# Side-chain swaps in a minibinder against an alphaproteobacterial globin

The target is a globin from Alphaproteobacteria.

Target sequence: MSDETITLYEAIGGDATVKALTRRFYELMDTLPEAAHCRAVHPPDLSGSEEKFYDYMTGYLGGPPIYMQKRGHPMLRRRHFVAEIGPLERDEWLLCFRRALDETVAHRKLRELIWPPIEKLAFHMQNKE

Starting minibinder sequence: SEDERELARLLREGEEASRRYVRVVEEGGSLEAKMDAFIVAFNAAERVDEQLAKMIEDPASEEDRAYAERRLEEWAAFLREVARRLSR

Predicted structure:
């Protein structure tokens, strides 16, 4: 019939790994002095950011489409928050992601598959300065 | 109204971007192609959600609110179908 195609989501360990990655990413952002500029442009409470990023990463890696399932439900009141992201915040964001990735995804080849598209994502988030 | 026309435009763009993403996934596109299409669909959906939130939470008129609520139901149903296709 059809051949089996494993997603990156499945290959890295599924939901448990994506949760660990996104939790660790924001822990690093919250605590690393080297990420202070990136931290400063995020809301005081990171839990909303973490939940949204978890949903995004799950879909991005080919996991369950929870990002789309949640749209069209209760409207979030954070629609008018605009963060200014320059090269400094982008680079600190990538620093946090790199370290979280290295700590939570065991297989080096899988980390190397994940990283380049994440660099592209970070540049897409930048409001050019 | 201006808001109704803008919402209709954003919905067309959001639906097209989501359909394109589904096609790339179903056709077995490269990892990069799938991620790129996901980004486009995600951004388009964010713009739809922002316009819907504006019209429902701070409507210029009751007509605009009612229109947005109908389109929200349609948008939610469309996205559930997209999610169904993506779940194999």
């Amino acid at each position: 019939m059809s051949d089996e195609t494993i997603t990156l989501y499945e290959a890295i360990g599924g939901d448990a790994t994506v949760k660990a990655l996104t939790r660790r990413f924001y822990e690093l952002m919250d605590t690393l002095p080297e990420a202070a500029h990136c931290r400063a442009v995020h809301p005081p409470d990171l839990s909303g950011s973490e939940e949204k990023f978890y949903d995004y990463m799950t879909g991005y890696l080919g996991g369950p489409p929870i990002y789309m399932q949640k749209r069209g439900h209760p409207m979030l009141r954070r629609r008018h928050f605009v963060a200014e992201i320059g090269p400094l915040e982008r680079d600190e964001w990538l620093l946090c992601f790199r370290r979280a990735l290295d700590e939570t995804v065991a297989h080096r080849k899988l980390r190397e598959l994940i990283w380049p598209p994440i660099e592209k994502l970070a540049f897409h988030m930048q409001n050019k300065e | 109204s201006e808001d109704e026309r803008e919402l209709a435009r954003l919905l067309r763009e959001g639906e097209e971007a989501s359909r394109r993403y589904v096609r790339v996934v179903e056709e077995g596109g490269s990892l990069e192609a799938k991620m790129d299409a996901f980004i486009v669909a995600f951004n388009a959906a964010e713009r739809v959600d922002e316009q819907l939130a504006k019209m429902i939470e701070d409507p210029a008129s009751e007509e605009d609110r009612a229109y947005a609520e109908r389109r929200l139901e349609e948008w939610a149903a469309f996205l559930r179908e997209v999610a169904r296709r993506l779940s194999r």

All structures and binding outcomes described here are computed predictions, not experimental measurements.

## 1. E50K, A53D, R88L

With E50K, A53D and R88L, the binder ranks about level with the start, which remains the working design. Previously without a steady partner, position 50 now meets target V82. Position 53 trades a glancing contact with target M75 for a salt bridge to R77 and a hydrogen bond to the H80 backbone, while position 88 stays unengaged. Losses elsewhere, including binder F38 against target Y67, may offset these gains.

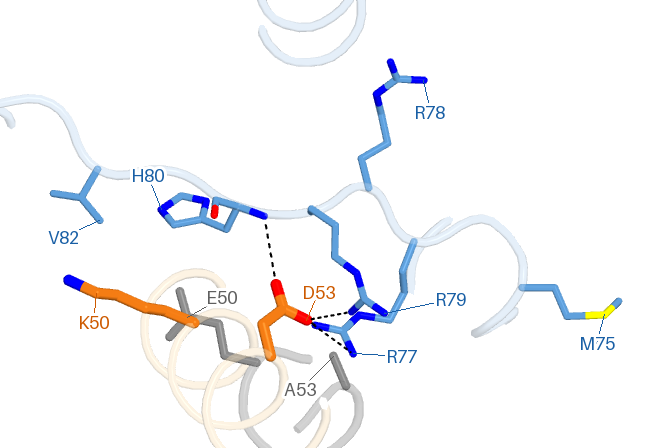
A53D and E50K near target M75, R77, H80 and V82, with old side chains gray, new ones orange and target residues blue. These views use one predicted model apiece and draw its polar contacts as dashes; only those that persist from model to model count as bonds in the text.

## 2. M35Y, F42I

The M35Y, F42I variant ranks lower. In the working design, these helix 2 residues cover hydrophobic surface: M35 lies against target Y60 and P117, and F42 against target Y56 and Y67. The variant cannot be placed reliably, so disrupted packing is only an inference.

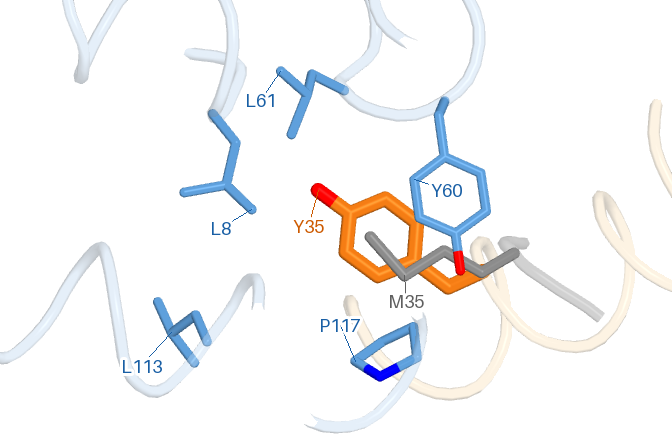
M35Y beside target L8, Y60 and P117.

## 3. S18N, D49R, A53Q

Together, S18N, D49R and A53Q are predicted to be damaging. Binder S18 and A53 originally just graze the target, whereas D49 forms a salt bridge with target R71. An arginine facing R71 could be repelled, though the new binding geometry is uncertain.

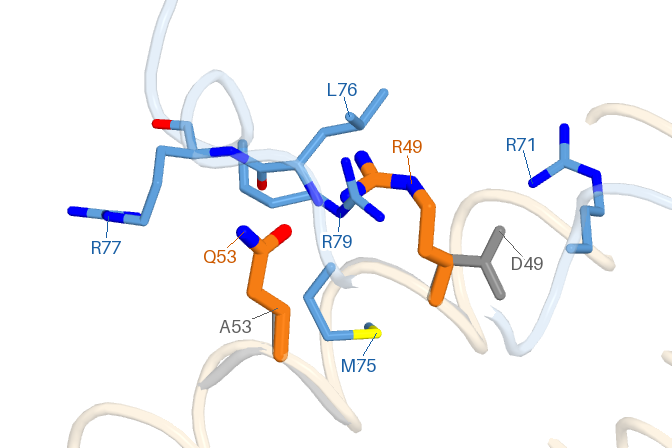
D49R and A53Q near target R71 and M75, with the variant laid onto the working design's pose.

## 4. E46D, D49E, A83F

Combining E46D, D49E and A83F weakens the modelled interaction. Binder E46 ordinarily pairs with target K52 and R71, and D49 with R71, while binder A83 rests against target P65 and Q69. No dependable pose emerges. The charges are conserved, so altered reach or added bulk may be responsible.

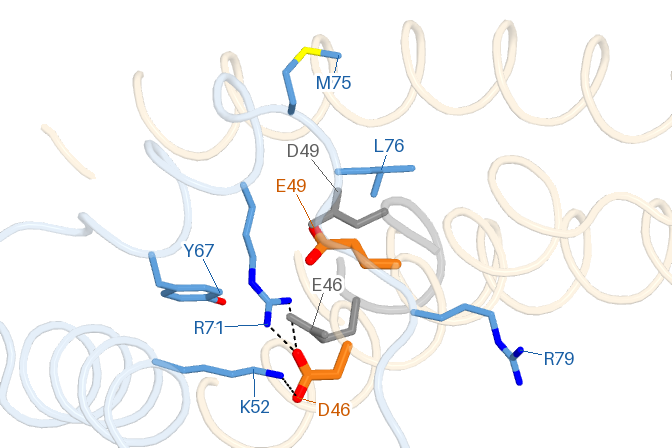
D49E and E46D with target K52, Y67 and R71.

## 5. F42Q, A53V

The variant carrying F42Q and A53V is inferior by the score. Glutamine replaces the ring that lies against target Y56 and Y67, and valine enlarges a marginal contact residue. Lost aromatic packing is a plausible cause, but the complex is too uncertain to confirm it.

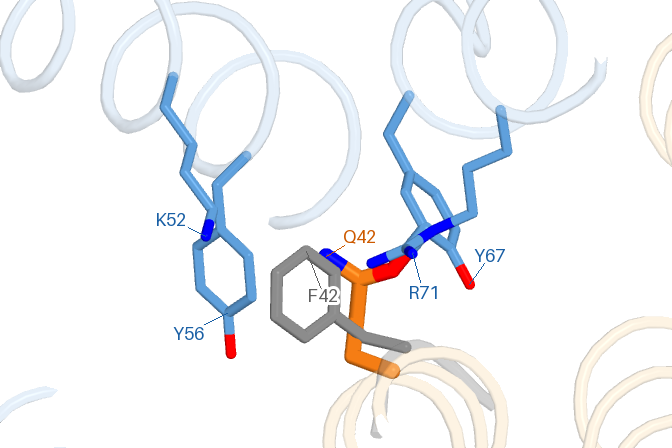
F42Q next to target Y56 and Y67.

## 6. F42I, A45G, R88V

F42I, A45G and R88V give a variant that ranks far lower. The binder again loses its F42 ring, along with the A45 methyl group that touches target R71; binder R88 has no regular partner to lose. Glycine may also loosen helix 2, although there is no trustworthy pose to inspect.

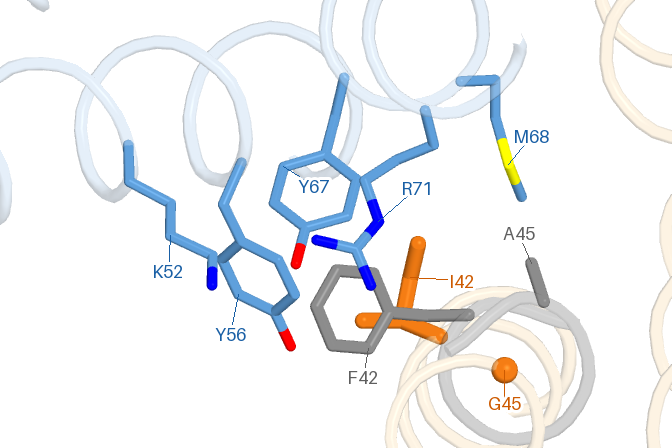
F42I and A45G facing target Y56, Y67 and R71.

## 7. I39V, L79M

With I39V and L79M, the modelled interaction gets much stronger, and this variant becomes the working design. Binder V39 keeps the contact with target Y60. On helix 3, M79 reaches target M68 as well as R71, which leucine already touches, and binder R80 gains a hydrogen bond to the target G72 backbone. Flexible methionine may fit this surface better, but neither swap is tested alone.

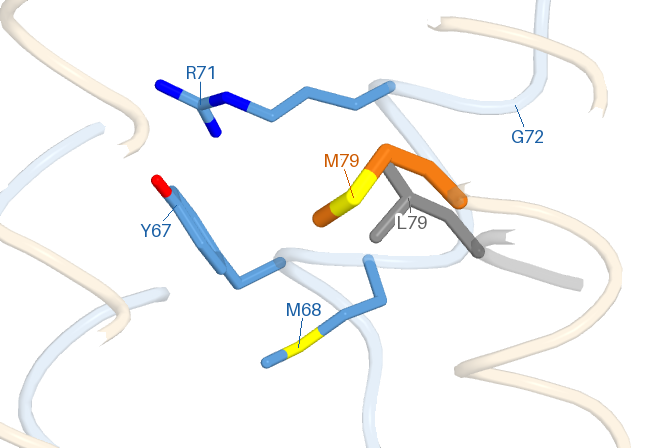
L79M among target Y67, M68, R71 and G72.

## 8. F42N, A83S

Adding F42N and A83S ranks the binder lower than the new working design. N42 still touches target Y56 and Y67 and hydrogen-bonds to R71. Position 83 gains a bond to the target Q69 backbone but leaves M68. The new polar contacts apparently do not repay the reduced hydrophobic packing.

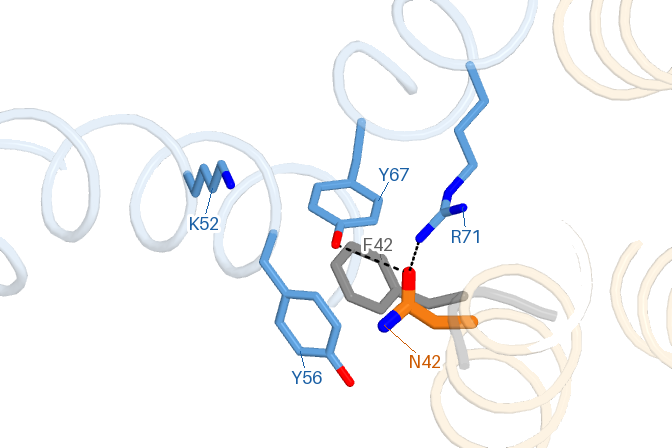
F42N with target Y56, Y67 and R71.

## 9. E46M, E50W

The pair E46M and E50W is predicted to be severely damaging. In the working design, E46 forms salt bridges with target K52 and R71, and E50 with target R79. The variant's placement is unresolved, but two uncharged, hydrophobic side chains probably suit this basic patch poorly.

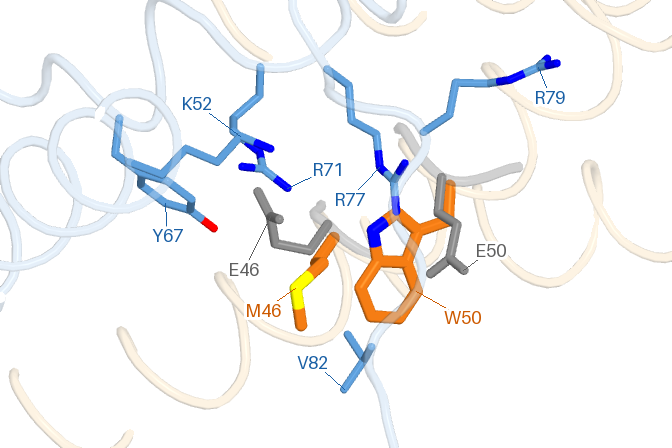
E46M and E50W near target K52, R71 and R79.

## 10. E46D, A53V

E46D with A53V is inferior by the score. Binder D46 retains both salt bridges, and V53 meets target P74 where alanine only brushes L76, R77 and R79. Binder L72 and R80 lose their respective contacts with target L76 and G72, which may account for the decline.

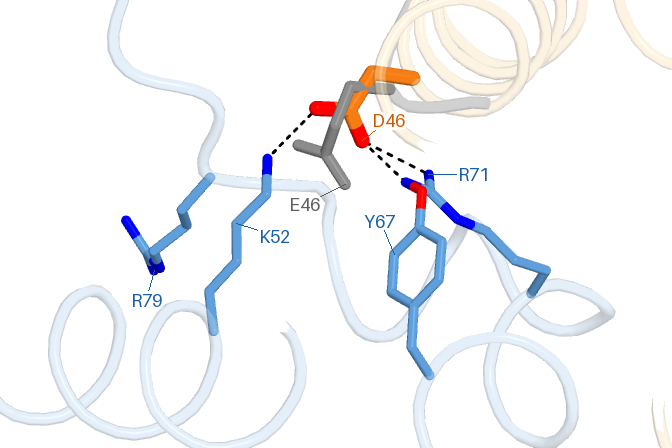
E46D beside target K52 and R71.

## 11. E46W, A53D, M79W

After E46W, A53D and M79W, the design ranks much lower. W46 touches target K52 but forms no salt bridges, D53 turns a marginal position into a partner for target R71, and W79 keeps target M68 while losing R71. The binder also shifts, perhaps to accommodate two bulky rings.

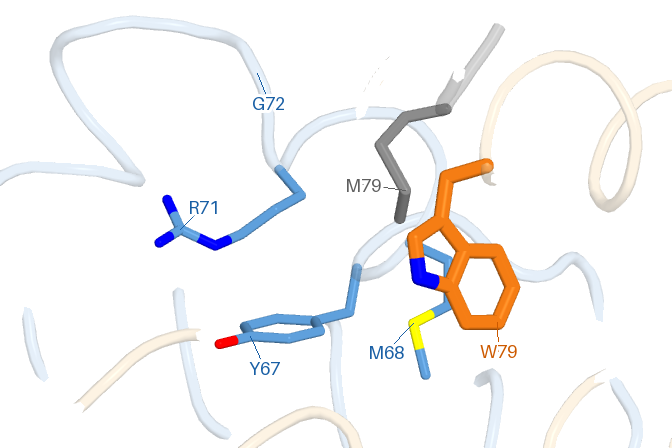
M79W near target M68 and R71.

## 12. E46D, S87N

The modelled interaction gets weaker with E46D and S87N. Aspartate again preserves the bridges to target K52 and R71, and N87 settles against target P65, which serine only skims. As in variant 10, binder R80 releases target G72, so the shorter acid may carry an indirect cost.

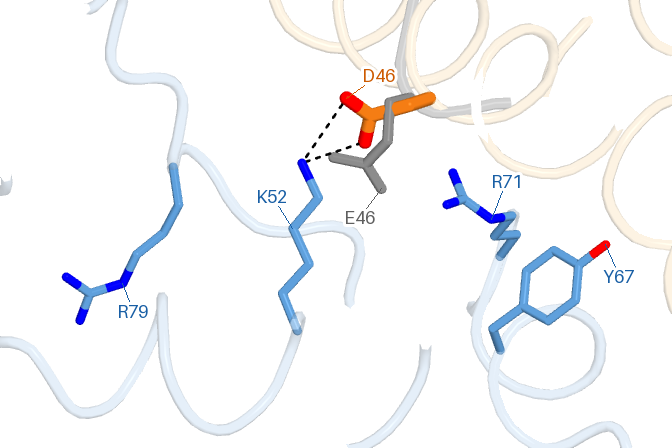
E46D with target K52, Y67, R71 and R79.

## 13. F42D, M79W, V82M

The combination F42D, M79W and V82M is far inferior by the score. It puts a charge where F42 meets target Y56 and Y67, and enlarges two binder residues that lie against target M68. Charge burial and crowding are both possible, but no reliable geometry is available to separate them.

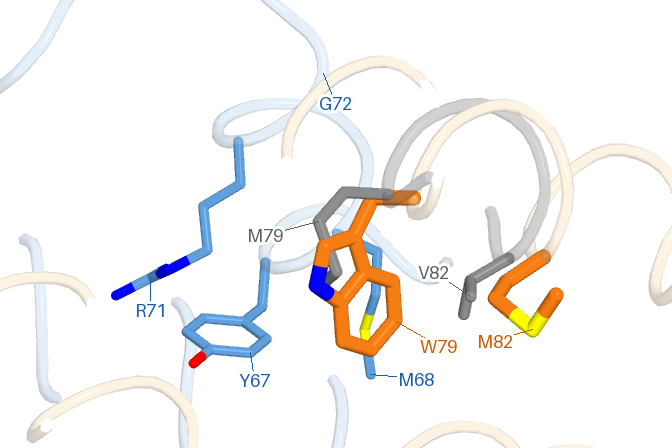
M79W and V82M near target M68 and R71, with the variant laid onto the working design's pose.

## 14. E57R, M79I, L86I

Swapping in E57R, M79I and L86I greatly weakens the modelled interaction. Position 57 exchanges its salt bridge with target R78 for hydrogen bonds to the L76 and R77 backbone. Both isoleucines keep their predecessors' partners, while binder R80 loses target G72. Positive charge beside two target arginines may contribute, but the contacts do not clearly explain so large a drop.

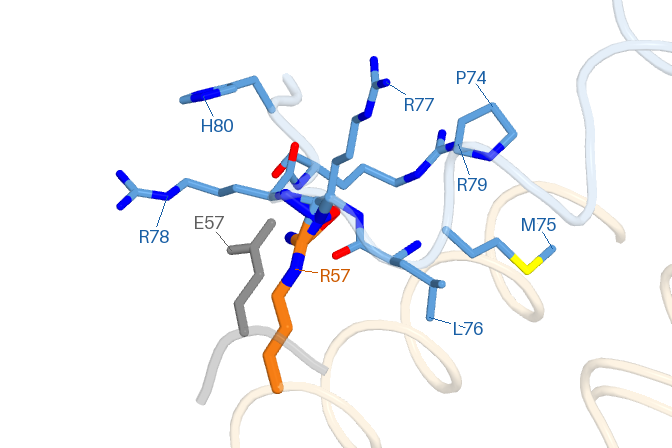
E57R along target L76, R77 and R78.

## 15. D49S, V82R

The D49S, V82R variant ranks far lower. S49 bonds to the backbone of target R71 in place of a salt bridge, and binder M79 also loses R71. Binder R82 still touches target M68. Removing an acid and adding a base near R71 probably worsens the charge match.

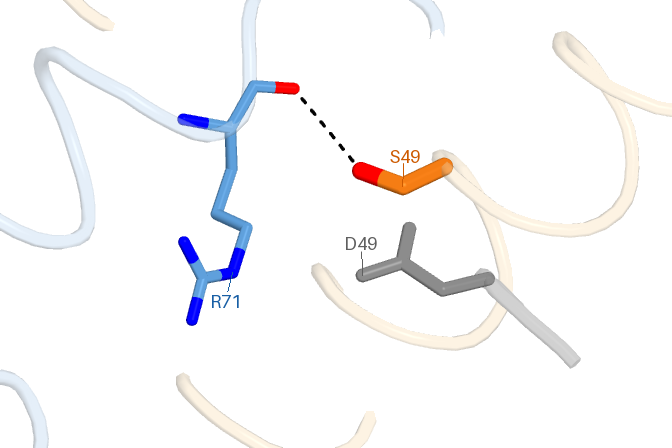
D49S opposite target R71.

## 16. M35V, F38N

M35V and F38N together are predicted to be highly damaging. The original binder side chains cover target Y56, G59, Y60 and P117. Smaller replacements, one of them polar, presumably leave that patch underfilled, although their arrangement cannot be established.

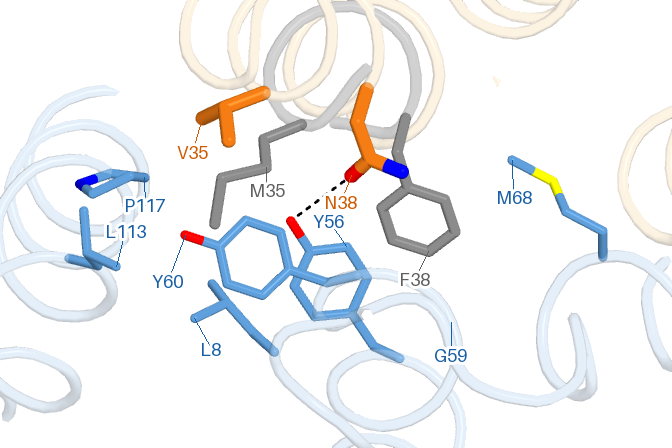
F38N and M35V facing target Y56, G59, Y60 and P117.

## 17. F38Y, L52V, E57Q

F38Y, L52V and E57Q are jointly predicted to be advantageous, and all three enter the working design. Y38 preserves the ring's packing, adds target M68 and hydrogen-bonds to the target Y56 backbone. Q57 gives up the salt bridge to target R78 but bonds to the backbone of R77, R78 and R79. Position 52 loses target L76, and binder E46 trades its bridge to target R71 for a hydrogen bond to Y67. The added bonds may outweigh the losses, though no single swap can be credited.

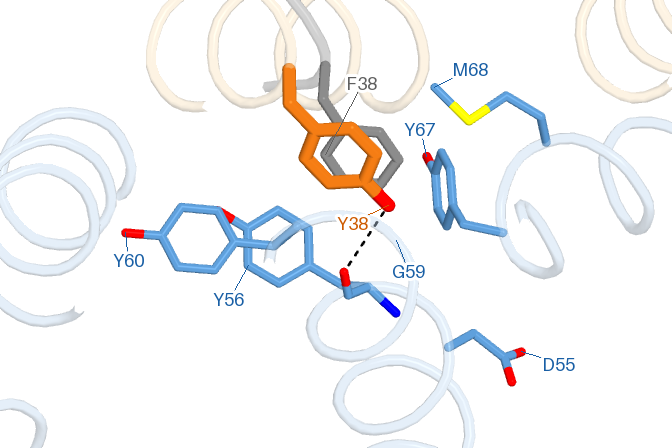
F38Y among target Y56, G59, Y60 and M68.

## The resulting design

Variant 17 is the best overall. It carries I39V, L79M, F38Y, L52V and E57Q, ranks far higher than the start and has a confidently predicted interface.

Final sequence: SEDERELARLLREGEEASRRYVRVVEEGGSLEAKMDAYVVAFNAAERVDEQVAKMIQDPASEEDRAYAERRLEEWAAFMREVARRLSR

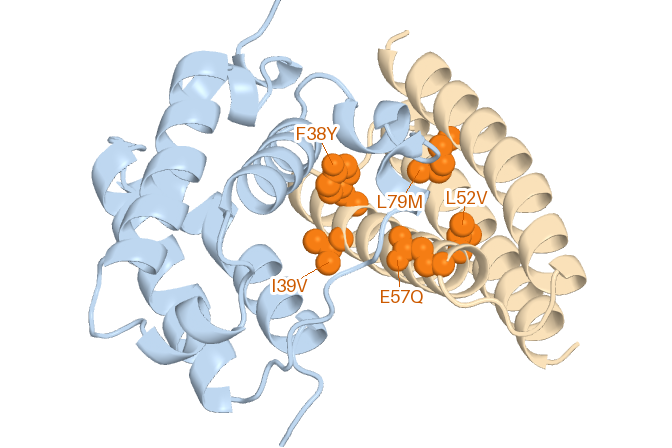
The whole final complex, with the target pale blue, the binder pale orange and side chains that differ from the start as orange spheres.

## What this target wants from a binder

Because every variant combines swaps, preferences at individual positions are inferred. The predictions favor a hydrophobic face on binder helix 2, with methionine at 35, tyrosine or phenylalanine at 38, valine at 39 and phenylalanine at 42, covering target Y56, Y60, Y67 and P117. Further along, they favor glutamate at 46 and aspartate at 49 opposite target K52 and R71, and glutamine at 57 against the backbone of the target's R77–R79 loop. On helix 3, flexible M79, small A83 and nonpolar L86 suit the target surface around P65, M68 and R71.

The predictions argue against replacing the rings at binder positions 38 and 42 with smaller or nonaromatic side chains, shortening E46, or removing the charge at 46 or 49. Variants with tryptophan at 79, or with arginine at 49, 57 or 82, also rank lower.